# Fitting an antibody to a small bacteriocin, one swap at a time

The target is a lactococcin 972 family bacteriocin from Cellulomonadaceae, one of a group of antibacterial proteins made by bacteria.

Target sequence: MVWGAAGAANATITSPGGGTWDSGASAKLVWSDYHHPSKTHRSSVVGEIYYTSDWTAPGLWSYAATYAKLSGNKAYWDVK

The binder is an antibody Fv, a heavy and a light variable domain.

Starting binder sequence: VH: EVKLVESGGGLVKPGGSLKLSCAASGFTLSNYGLSWVRQTADKRLEWVASIFPQNLIDYSGSVKGRFTISRDIARNILYLQMSSLRSEDTAMYYCARSTYHRFELEHWGQGTLVTVSS VL: DVVVTQTPLSLPVSLGDQASISCRSSEVVVSENGNIFLEWYLQKPGQSPKLLIYKASNRAPGVPDRFSGSGSGTDFTLKISRVEAEDLGVYYCFDSLNVEWKFGGGTKLEIK

Structure prediction before any mutation:
Amino acid sequence: MVWGAAGAANATITSPGGGTWDSGASAKLVWSDYHHPSKTHRSSVVGEIYYTSDWTAPGLWSYAATYAKLSGNKAYWDVK
Amino acid sequence: EVKLVESGGGLVKPGGSLKLSCAASGFTLSNYGLSWVRQTADKRLEWVASIFPQNLIDYSGSVKGRFTISRDIARNILYLQMSSLRSEDTAMYYCARSTYHRFELEHWGQGTLVTVSS
Amino acid sequence: DVVVTQTPLSLPVSLGDQASISCRSSEVVVSENGNIFLEWYLQKPGQSPKLLIYKASNRAPGVPDRFSGSGSGTDFTLKISRVEAEDLGVYYCFDSLNVEWKFGGGTKLEIK
Repeated sequence: MVWGAAGAANATITSPGGGTWDSGASAKLVWSDYHHPSKTHRSSVVGEIYYTSDWTAPGLWSYAATYAKLSGNKAYWDVK
Repeated sequence: EVKLVESGGGLVKPGGSLKLSCAASGFTLSNYGLSWVRQTADKRLEWVASIFPQNLIDYSGSVKGRFTISRDIARNILYLQMSSLRSEDTAMYYCARSTYHRFELEHWGQGTLVTVSS
Repeated sequence: DVVVTQTPLSLPVSLGDQASISCRSSEVVVSENGNIFLEWYLQKPGQSPKLLIYKASNRAPGVPDRFSGSGSGTDFTLKISRVEAEDLGVYYCFDSLNVEWKFGGGTKLEIK
């Protein structure tokens, strides 16, 4: 399992692991949306709860979100 | 093309209830943030409620406990169930869409008018 | 409680003028990492609002480059370099960072 760390909550688009990663947080939500063109992948978040998306086929977006905490929100991506 | 059409507005007495609908086309509701925003006669805009992917929901303090946002994914319809209506709830009600979990309201419907009056 | 204040409330202009609209929030709308959660919307007469600017300074798709947004912290500005007839209407700023999302009170851009 490859585990990418986003740490503090931000609204950010980056390209980790060969994919495209849209992650962030506001006062309402923490989210992790990830797309990979050729590999099976998933997204995870830590906010009020821990939530992990299903493994998602290449070419589709995986989505993960939950209610944000005041601090300690985290977003992750993972590629098989 | 993205399209949002509100319906269900009308005249209602204080304390009454009304259910608004927002029919969406050109996209699948489950992947977007969806919001209700209202505009009063003095042209002020007020955020009312939002629903996001994974059924994450939030309400403005002015409507929390009285209004319920929901959606029917199969029919691609967003709802706002309004209860315990007050005169200050009189407004044009818009539904609006944001991309994914982002909060920018990219697309708006035409609105439906709710009048709360005795 | 967050208060978002726009000035002026009414802005009469001649076509071709430069216009400037201010938005002030009682709470910071910039996250610790510098991300800005402030948008501008335009509502033309008889229409619903339409997104104009997001993250304080980014134009939405199809918005002409005569529109520019700037600001940080609590103070933000929308400028129109040469007003055209299609720009007339009411402009709203919007704070989407804080727990209660708030619109400014609106600025009506109109012909004098």

Residues prefixed H: or L: belong to the binder's heavy or light chain, and those without a prefix belong to the target. Numbers run sequentially along each chain, not by an antibody scheme.

The site combines strands and loops. It offers aromatic rings (Trp3, Trp31, Tyr51, Trp61, Tyr63, Tyr67), a greasy patch around Leu29 and Ala65, two acids (Asp22, Asp33) and one nearby base, Lys28. At the start, H:Leu56 covers the greasy patch, H:Asp58 pairs with Lys28, H:Arg102 pairs with Asp22, and the light chain borders Asn10 and Ser26 to Lys28.

All structures and binding effects here are calculated; none has been measured. Each candidate is compared with the parent, the best design so far.

## 1. CDR-L1, position 37

What happens when L:F37W trades one aromatic side chain for a larger one? Computed binding goes down. In the parent, L:Phe37 rests against Ser26. The candidate's model is too uncertain to show what L:Trp37 touches, but the extra bulk may fit poorly here. The parent stays.

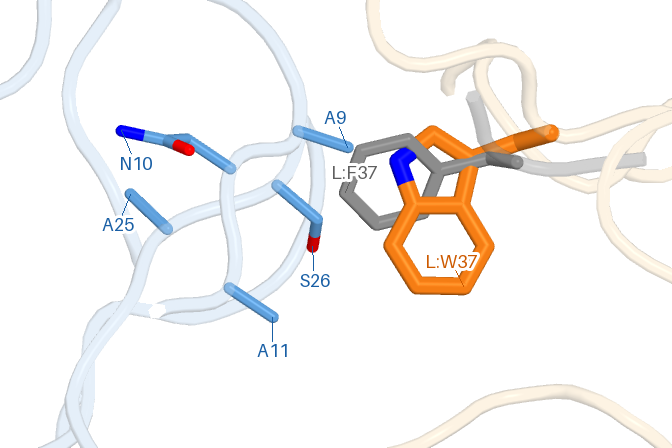
Close-up of L:F37W, with the old side chain gray, the new one orange and target residues including Asn10, Ala25 and Ser26 blue. Here and below, any dashes link polar atoms that lie close in one sampled model; the text counts only contacts that most of the models share.

## 2. CDR-L1, position 33

Can this loop do without its amide, as in L:N33A? The swap is predicted to be deleterious. L:Asn33 hydrogen-bonds with Asn10 in the parent, and alanine's side chain cannot form such a bond, which probably contributes to the loss. The candidate's own contacts are not modelled reliably. The parent is unchanged.

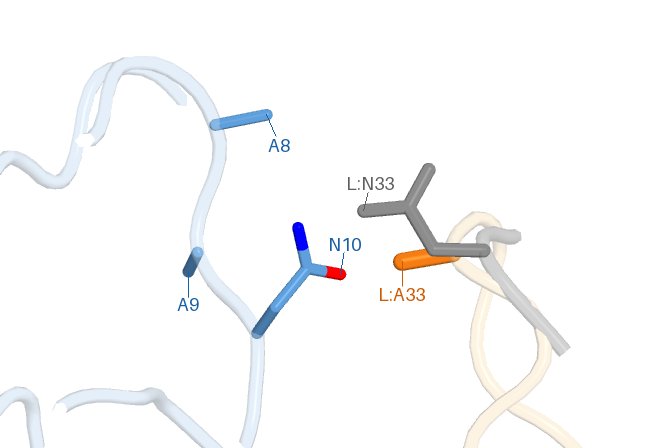
Close-up of L:N33A, laid onto the earlier design's pose, near target residues Ala8, Ala9 and Asn10.

## 3. CDR-L1, position 35

What does one more carbon do in L:N35Q, where the amide stays but the side chain lengthens? The candidate scores far above the parent and replaces it. L:Asn35 only grazes Asn10 and Ala11, whereas the side chain of L:Gln35 hydrogen-bonds to the backbone of Ser23. The longer reach plausibly helps, though the whole pose also shifts, so this bond may not be the full story.

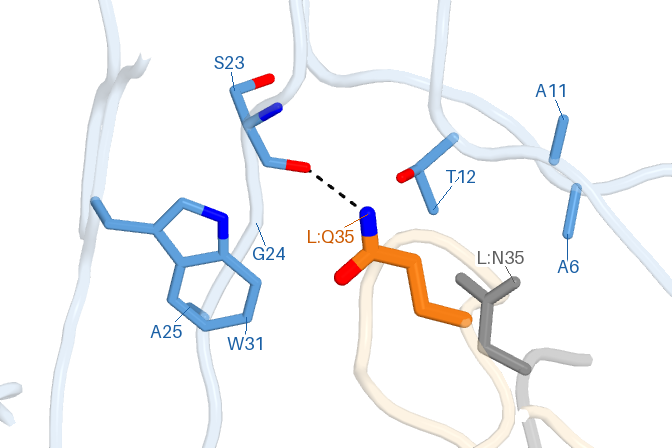
Close-up of L:N35Q, near target residues including Ala11, Ser23, Gly24 and Trp31.

## 4. Three greasy positions

How does the interface take H:L56F/H:F103L/L:V99Y, which resizes hydrophobic side chains in CDR-H2, CDR-H3 and CDR-L3? Computed binding goes down sharply. In the parent, H:Leu56 covers Leu29, Ala65, Thr66 and Tyr67; H:Phe103 meets Ser26, Leu29 and Trp31; and L:Val99 touches Ala27 while its backbone bonds to Lys28. The new contacts cannot be read with confidence. Altered sizes may upset a close fit, but the three swaps cannot be separated. The parent stays.

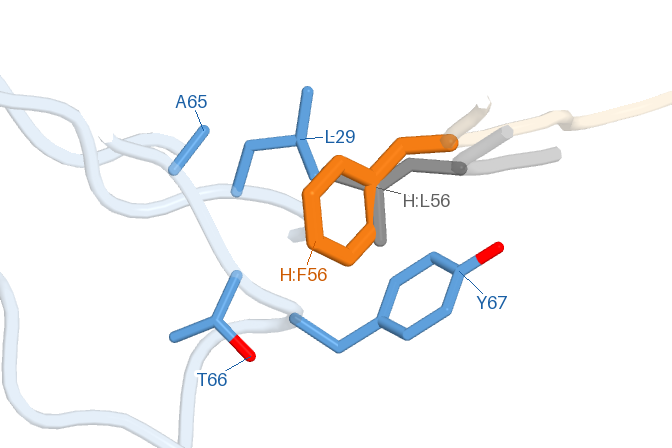
Close-up of H:L56F, near target residues Leu29, Ala65, Thr66 and Tyr67.

## 5. An acid on each chain

Does the site accept new negative charge, as in H:Y100D/L:Q35D? This pair is predicted to be deleterious. H:Tyr100, in CDR-H3, lies against Tyr63, while H:Asp100 makes only slight contact with Tyr63 and Asp33. In CDR-L1, L:Asp35 loses the hydrogen bond to the Ser23 backbone. An acid near Asp33 is likely to be unwelcome because like charges repel, but the pair does not show which swap costs more. The parent carries on.

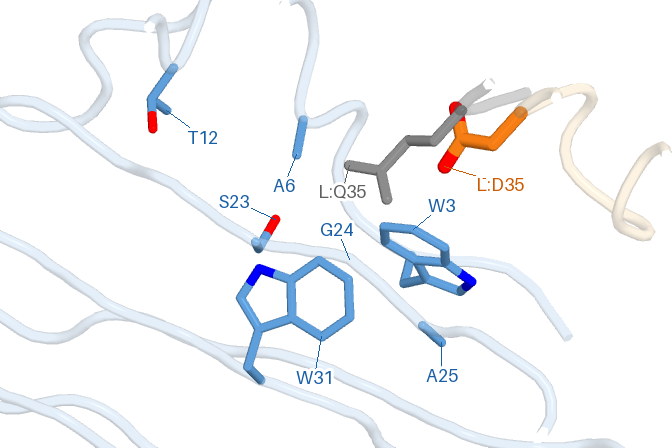
Close-up of L:Q35D, near target residues including Thr12, Ser23, Gly24 and Trp31.

## 6. Three polar positions in the heavy chain

What follows from H:N31D/H:Q54N/H:H101N, spread over all three heavy-chain CDRs? The candidate scores far below the parent. Before the change, H:Asn31 has no steady target contact, H:Gln54 touches Tyr51 and Ala65 and bonds to the Ala65 backbone, and H:His101 sits by Asp22 and Asp33, hydrogen-bonding with Asp33. The new arrangement is unresolved. H:Asp31 adds negative charge to a site that already has two acids, which may hurt, but no single swap can be blamed. The parent remains.

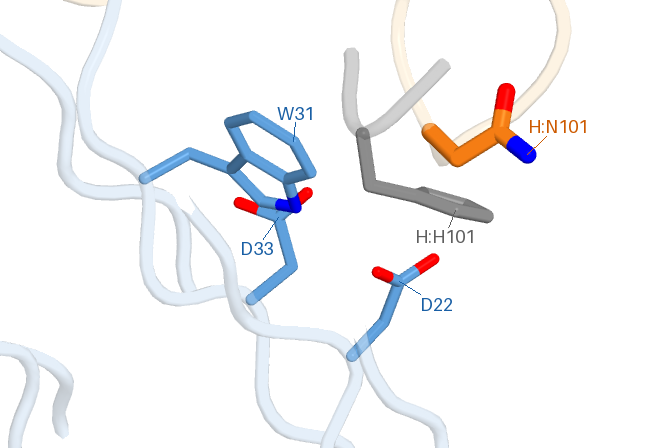
Close-up of H:H101N, near target residues Asp22, Trp31 and Asp33.

## 7. One swap in CDR-H1, one in CDR-L3

Does H:G33S/L:L97Q, which makes both positions more polar, alter the result? Computed binding goes up, and the pair becomes the new parent. Yet the swapped residues show no new contacts: H:Ser33, like the glycine, has none that is steady, and L:Gln97 keeps both its touch on Ser26 and its backbone-to-backbone bond with Ala27. Gains appear elsewhere, with H:Asn31 reaching Tyr63 and L:Ser31 bonding to the Ala25 backbone. The contacts do not explain how the swaps bring this about.

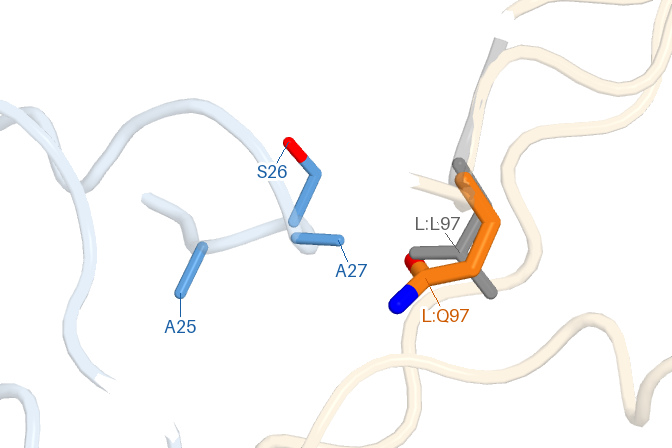
Close-up of L:L97Q, near target residues Ala25, Ser26 and Ala27.

## 8. A base in CDR-H3, with two milder changes

What does H:Q54N/H:Y100R/L:V29I do, placing a positive charge near the target's acids? It is predicted to be strongly beneficial and becomes the parent. H:Arg100 keeps contact with Trp61 and Tyr63 and adds a salt bridge with Asp22. H:Asn54, in CDR-H2, hydrogen-bonds with Tyr51 and with the backbones of Tyr63 and Ala65. L:Ile29, in CDR-L1, has no steady target contact, nor did the valine. Opposite charges offer a likely reason for some of the gain, but the three arrive together.

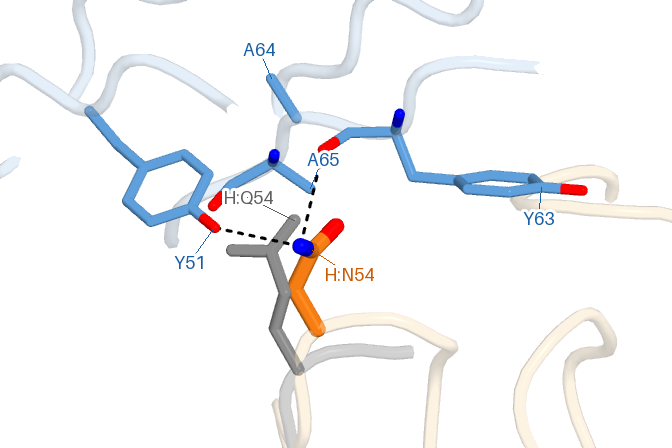
Close-up of H:Q54N, near target residues Tyr51, Tyr63, Ala64 and Ala65.

## 9. CDR-H2, position 56

Can proline stand in for leucine, as in H:L56P? Computed binding falls by a large margin. H:Pro56 still meets Leu29 and Tyr67 but gives up Ala65 and Thr66, as expected of a smaller side chain that covers less surface. Nearby, H:Arg100 also loses its salt bridge with Asp22, while H:Arg102 gains one with Asp33. The parent is kept.

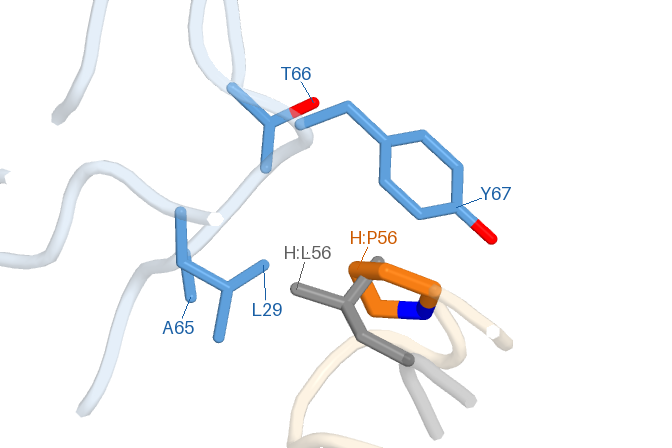
Close-up of H:L56P, near target residues Leu29, Ala65, Thr66 and Tyr67.

## 10. CDR-H2, position 56 again

And if the same leucine becomes charged, in H:L56D? The candidate ranks far below the parent, which stays. H:Leu56 covers Leu29, Ala65, Thr66 and Tyr67. The model does not settle where H:Asp56 goes, but a charged group is a poor match for so greasy a surface, which probably accounts for much of the drop.

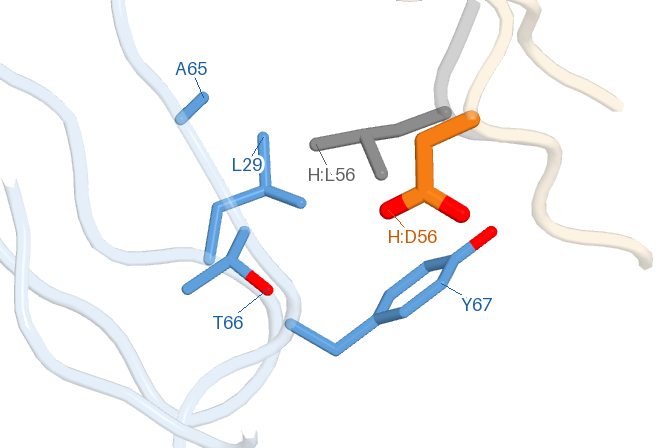
Close-up of H:L56D, laid onto the earlier design's pose, near target residues Leu29, Ala65, Thr66 and Tyr67.

## 11. CDR-H3, position 101

Is a ring needed here, or will H:H101T do? The swap is predicted to be beneficial, and the candidate becomes the parent. H:His101 touches Trp31, Asp33, Tyr63 and Ala65 and hydrogen-bonds with Asp33. H:Thr101 gives up Tyr63 and Ala65 but keeps Trp31, and now bonds to Asp33 through its backbone as well as its side chain. That doubled link to Asp33 may outweigh the lost contact area.

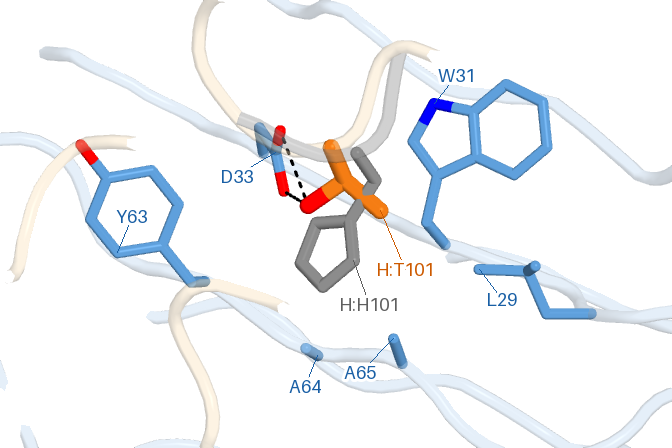
Close-up of H:H101T, near target residues including Trp31, Asp33, Tyr63 and Ala65.

## 12. CDR-H3, position 100

How much rests on the charge at this position, which H:R100V removes? Computed binding drops steeply, and the parent holds. H:Arg100 spans Asp22, Asp33, Trp61 and Tyr63 and forms a salt bridge with Asp22; H:Val100 keeps only Tyr63. Valine is shorter and uncharged, so it cannot pair with the acid, and this is the likely main cost.

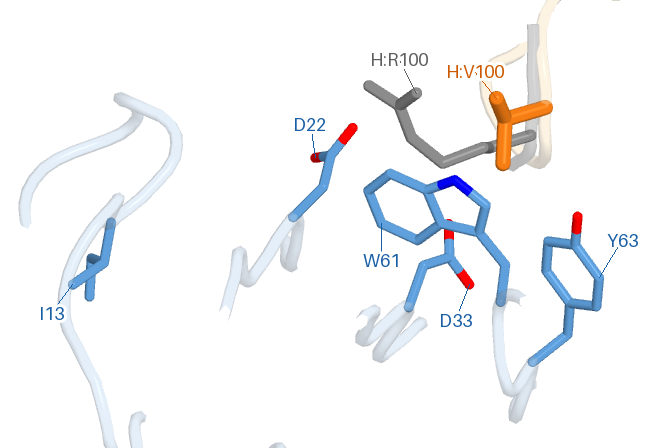
Close-up of H:R100V, near target residues including Asp22, Asp33, Trp61 and Tyr63.

## 13. CDR-L1, position 37 again

Will any greasy side chain serve, or does L:F37I lose something? It scores far below the parent, which stays. L:Phe37 now lies against both Ser26 and Trp31, and L:Ile37 makes only faint contact with either. Isoleucine lacks the aromatic ring that suits a neighbor like Trp31, a plausible cause of the loss.

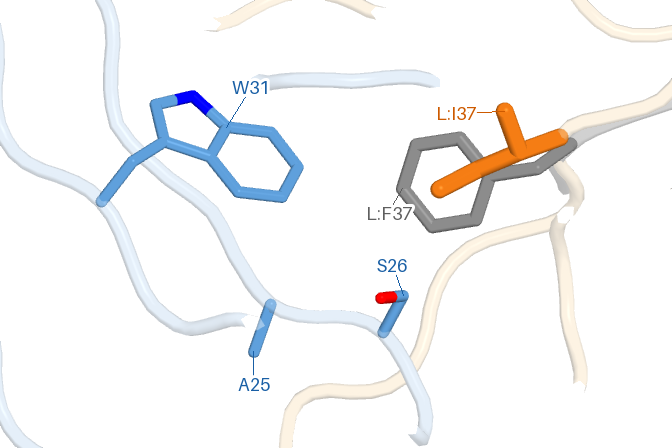
Close-up of L:F37I, near target residues Ala25, Ser26 and Trp31.

## 14. Two conservative changes

Do close relatives work equally well in H:D58E/L:N33S? Computed binding goes down, so the parent remains. The contacts offer no clear reason. In CDR-H2, H:Glu58 retains the salt bridge with Lys28 and the contact with Tyr67. In CDR-L1, L:Ser33 keeps Trp3 and even adds a hydrogen bond to the Ala25 backbone. A contact between H:Asn54 and Ala64 disappears, but that alone is thin evidence.

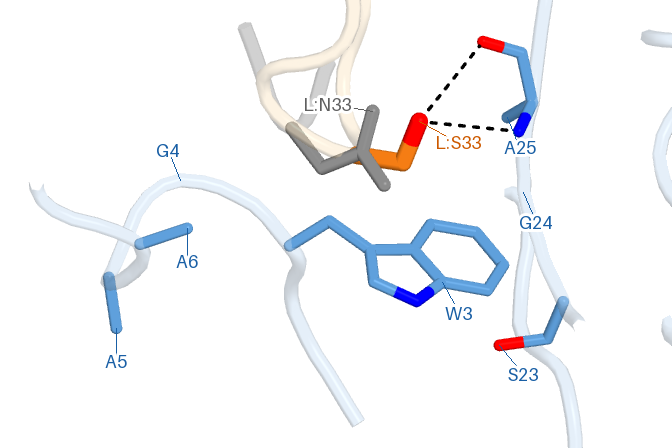
Close-up of L:N33S, near target residues including Trp3, Gly24 and Ala25.

## 15. The rim of the interface

What do H:S30T/L:K55L/L:N58H change at the edge, in CDR-H1 and CDR-L2? The set is predicted to be neutral, and the parent stays. H:Thr30 grazes Tyr63 just as the serine did, and L:His58 grazes Asn10 like the asparagine. L:Leu55 keeps its backbone bond to Asn10 while its side chain moves from Asn10 to Thr12. With so little altered, a flat result is unsurprising.

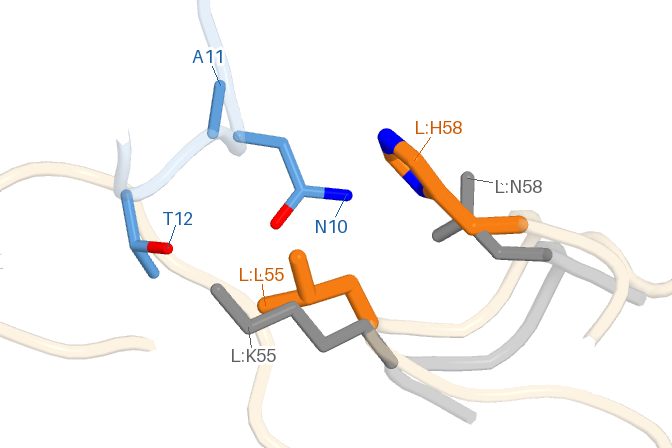
Close-up of L:K55L/L:N58H, near target residues Asn10, Ala11 and Thr12.

## The best design

The best design overall is the candidate from section 11, predicted to bind far better than the start. It carries H:G33S, H:Q54N, H:Y100R, H:H101T, L:V29I, L:N35Q and L:L97Q.

Final binder sequence: VH: EVKLVESGGGLVKPGGSLKLSCAASGFTLSNYSLSWVRQTADKRLEWVASIFPNNLIDYSGSVKGRFTISRDIARNILYLQMSSLRSEDTAMYYCARSTRTRFELEHWGQGTLVTVSS VL: DVVVTQTPLSLPVSLGDQASISCRSSEVIVSENGQIFLEWYLQKPGQSPKLLIYKASNRAPGVPDRFSGSGSGTDFTLKISRVEAEDLGVYYCFDSQNVEWKFGGGTKLEIK

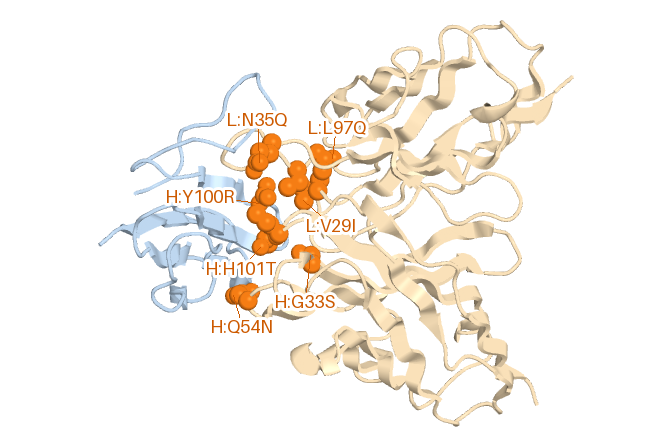
The whole final complex, with the target pale blue, the binder pale orange and the side chains that differ from the start shown as orange spheres.

## What this target wants from a binder

The predictions favor a greasy, well-fitted center. Position H:56 wants leucine, since proline and aspartate each cost a great deal alone, and phenylalanine fails in a group. Position L:37 wants phenylalanine: tryptophan and isoleucine are both worse.

Around that center, the acids Asp22 and Asp33 call for a complementary partner. Arginine at H:100 is well supported, because removing it alone is very costly; avoid an acid there, though that evidence comes from a pair. At H:101, threonine beats histidine, while asparagine was tried only within a losing group.

In CDR-L1, L:35 favors the longer amide of glutamine over asparagine. At L:33, keep asparagine: alanine is worse, and serine is doubtful because it was tested only alongside H:D58E. That same pairing gives a tentative reason to keep aspartate at H:58, opposite Lys28.

Some lessons stay open. Asparagine at H:54 appears in both a winning and a losing group, and the gain from H:G33S/L:L97Q cannot be assigned to either swap. The rim positions H:30, L:55 and L:58 seem tolerant, at least when changed together.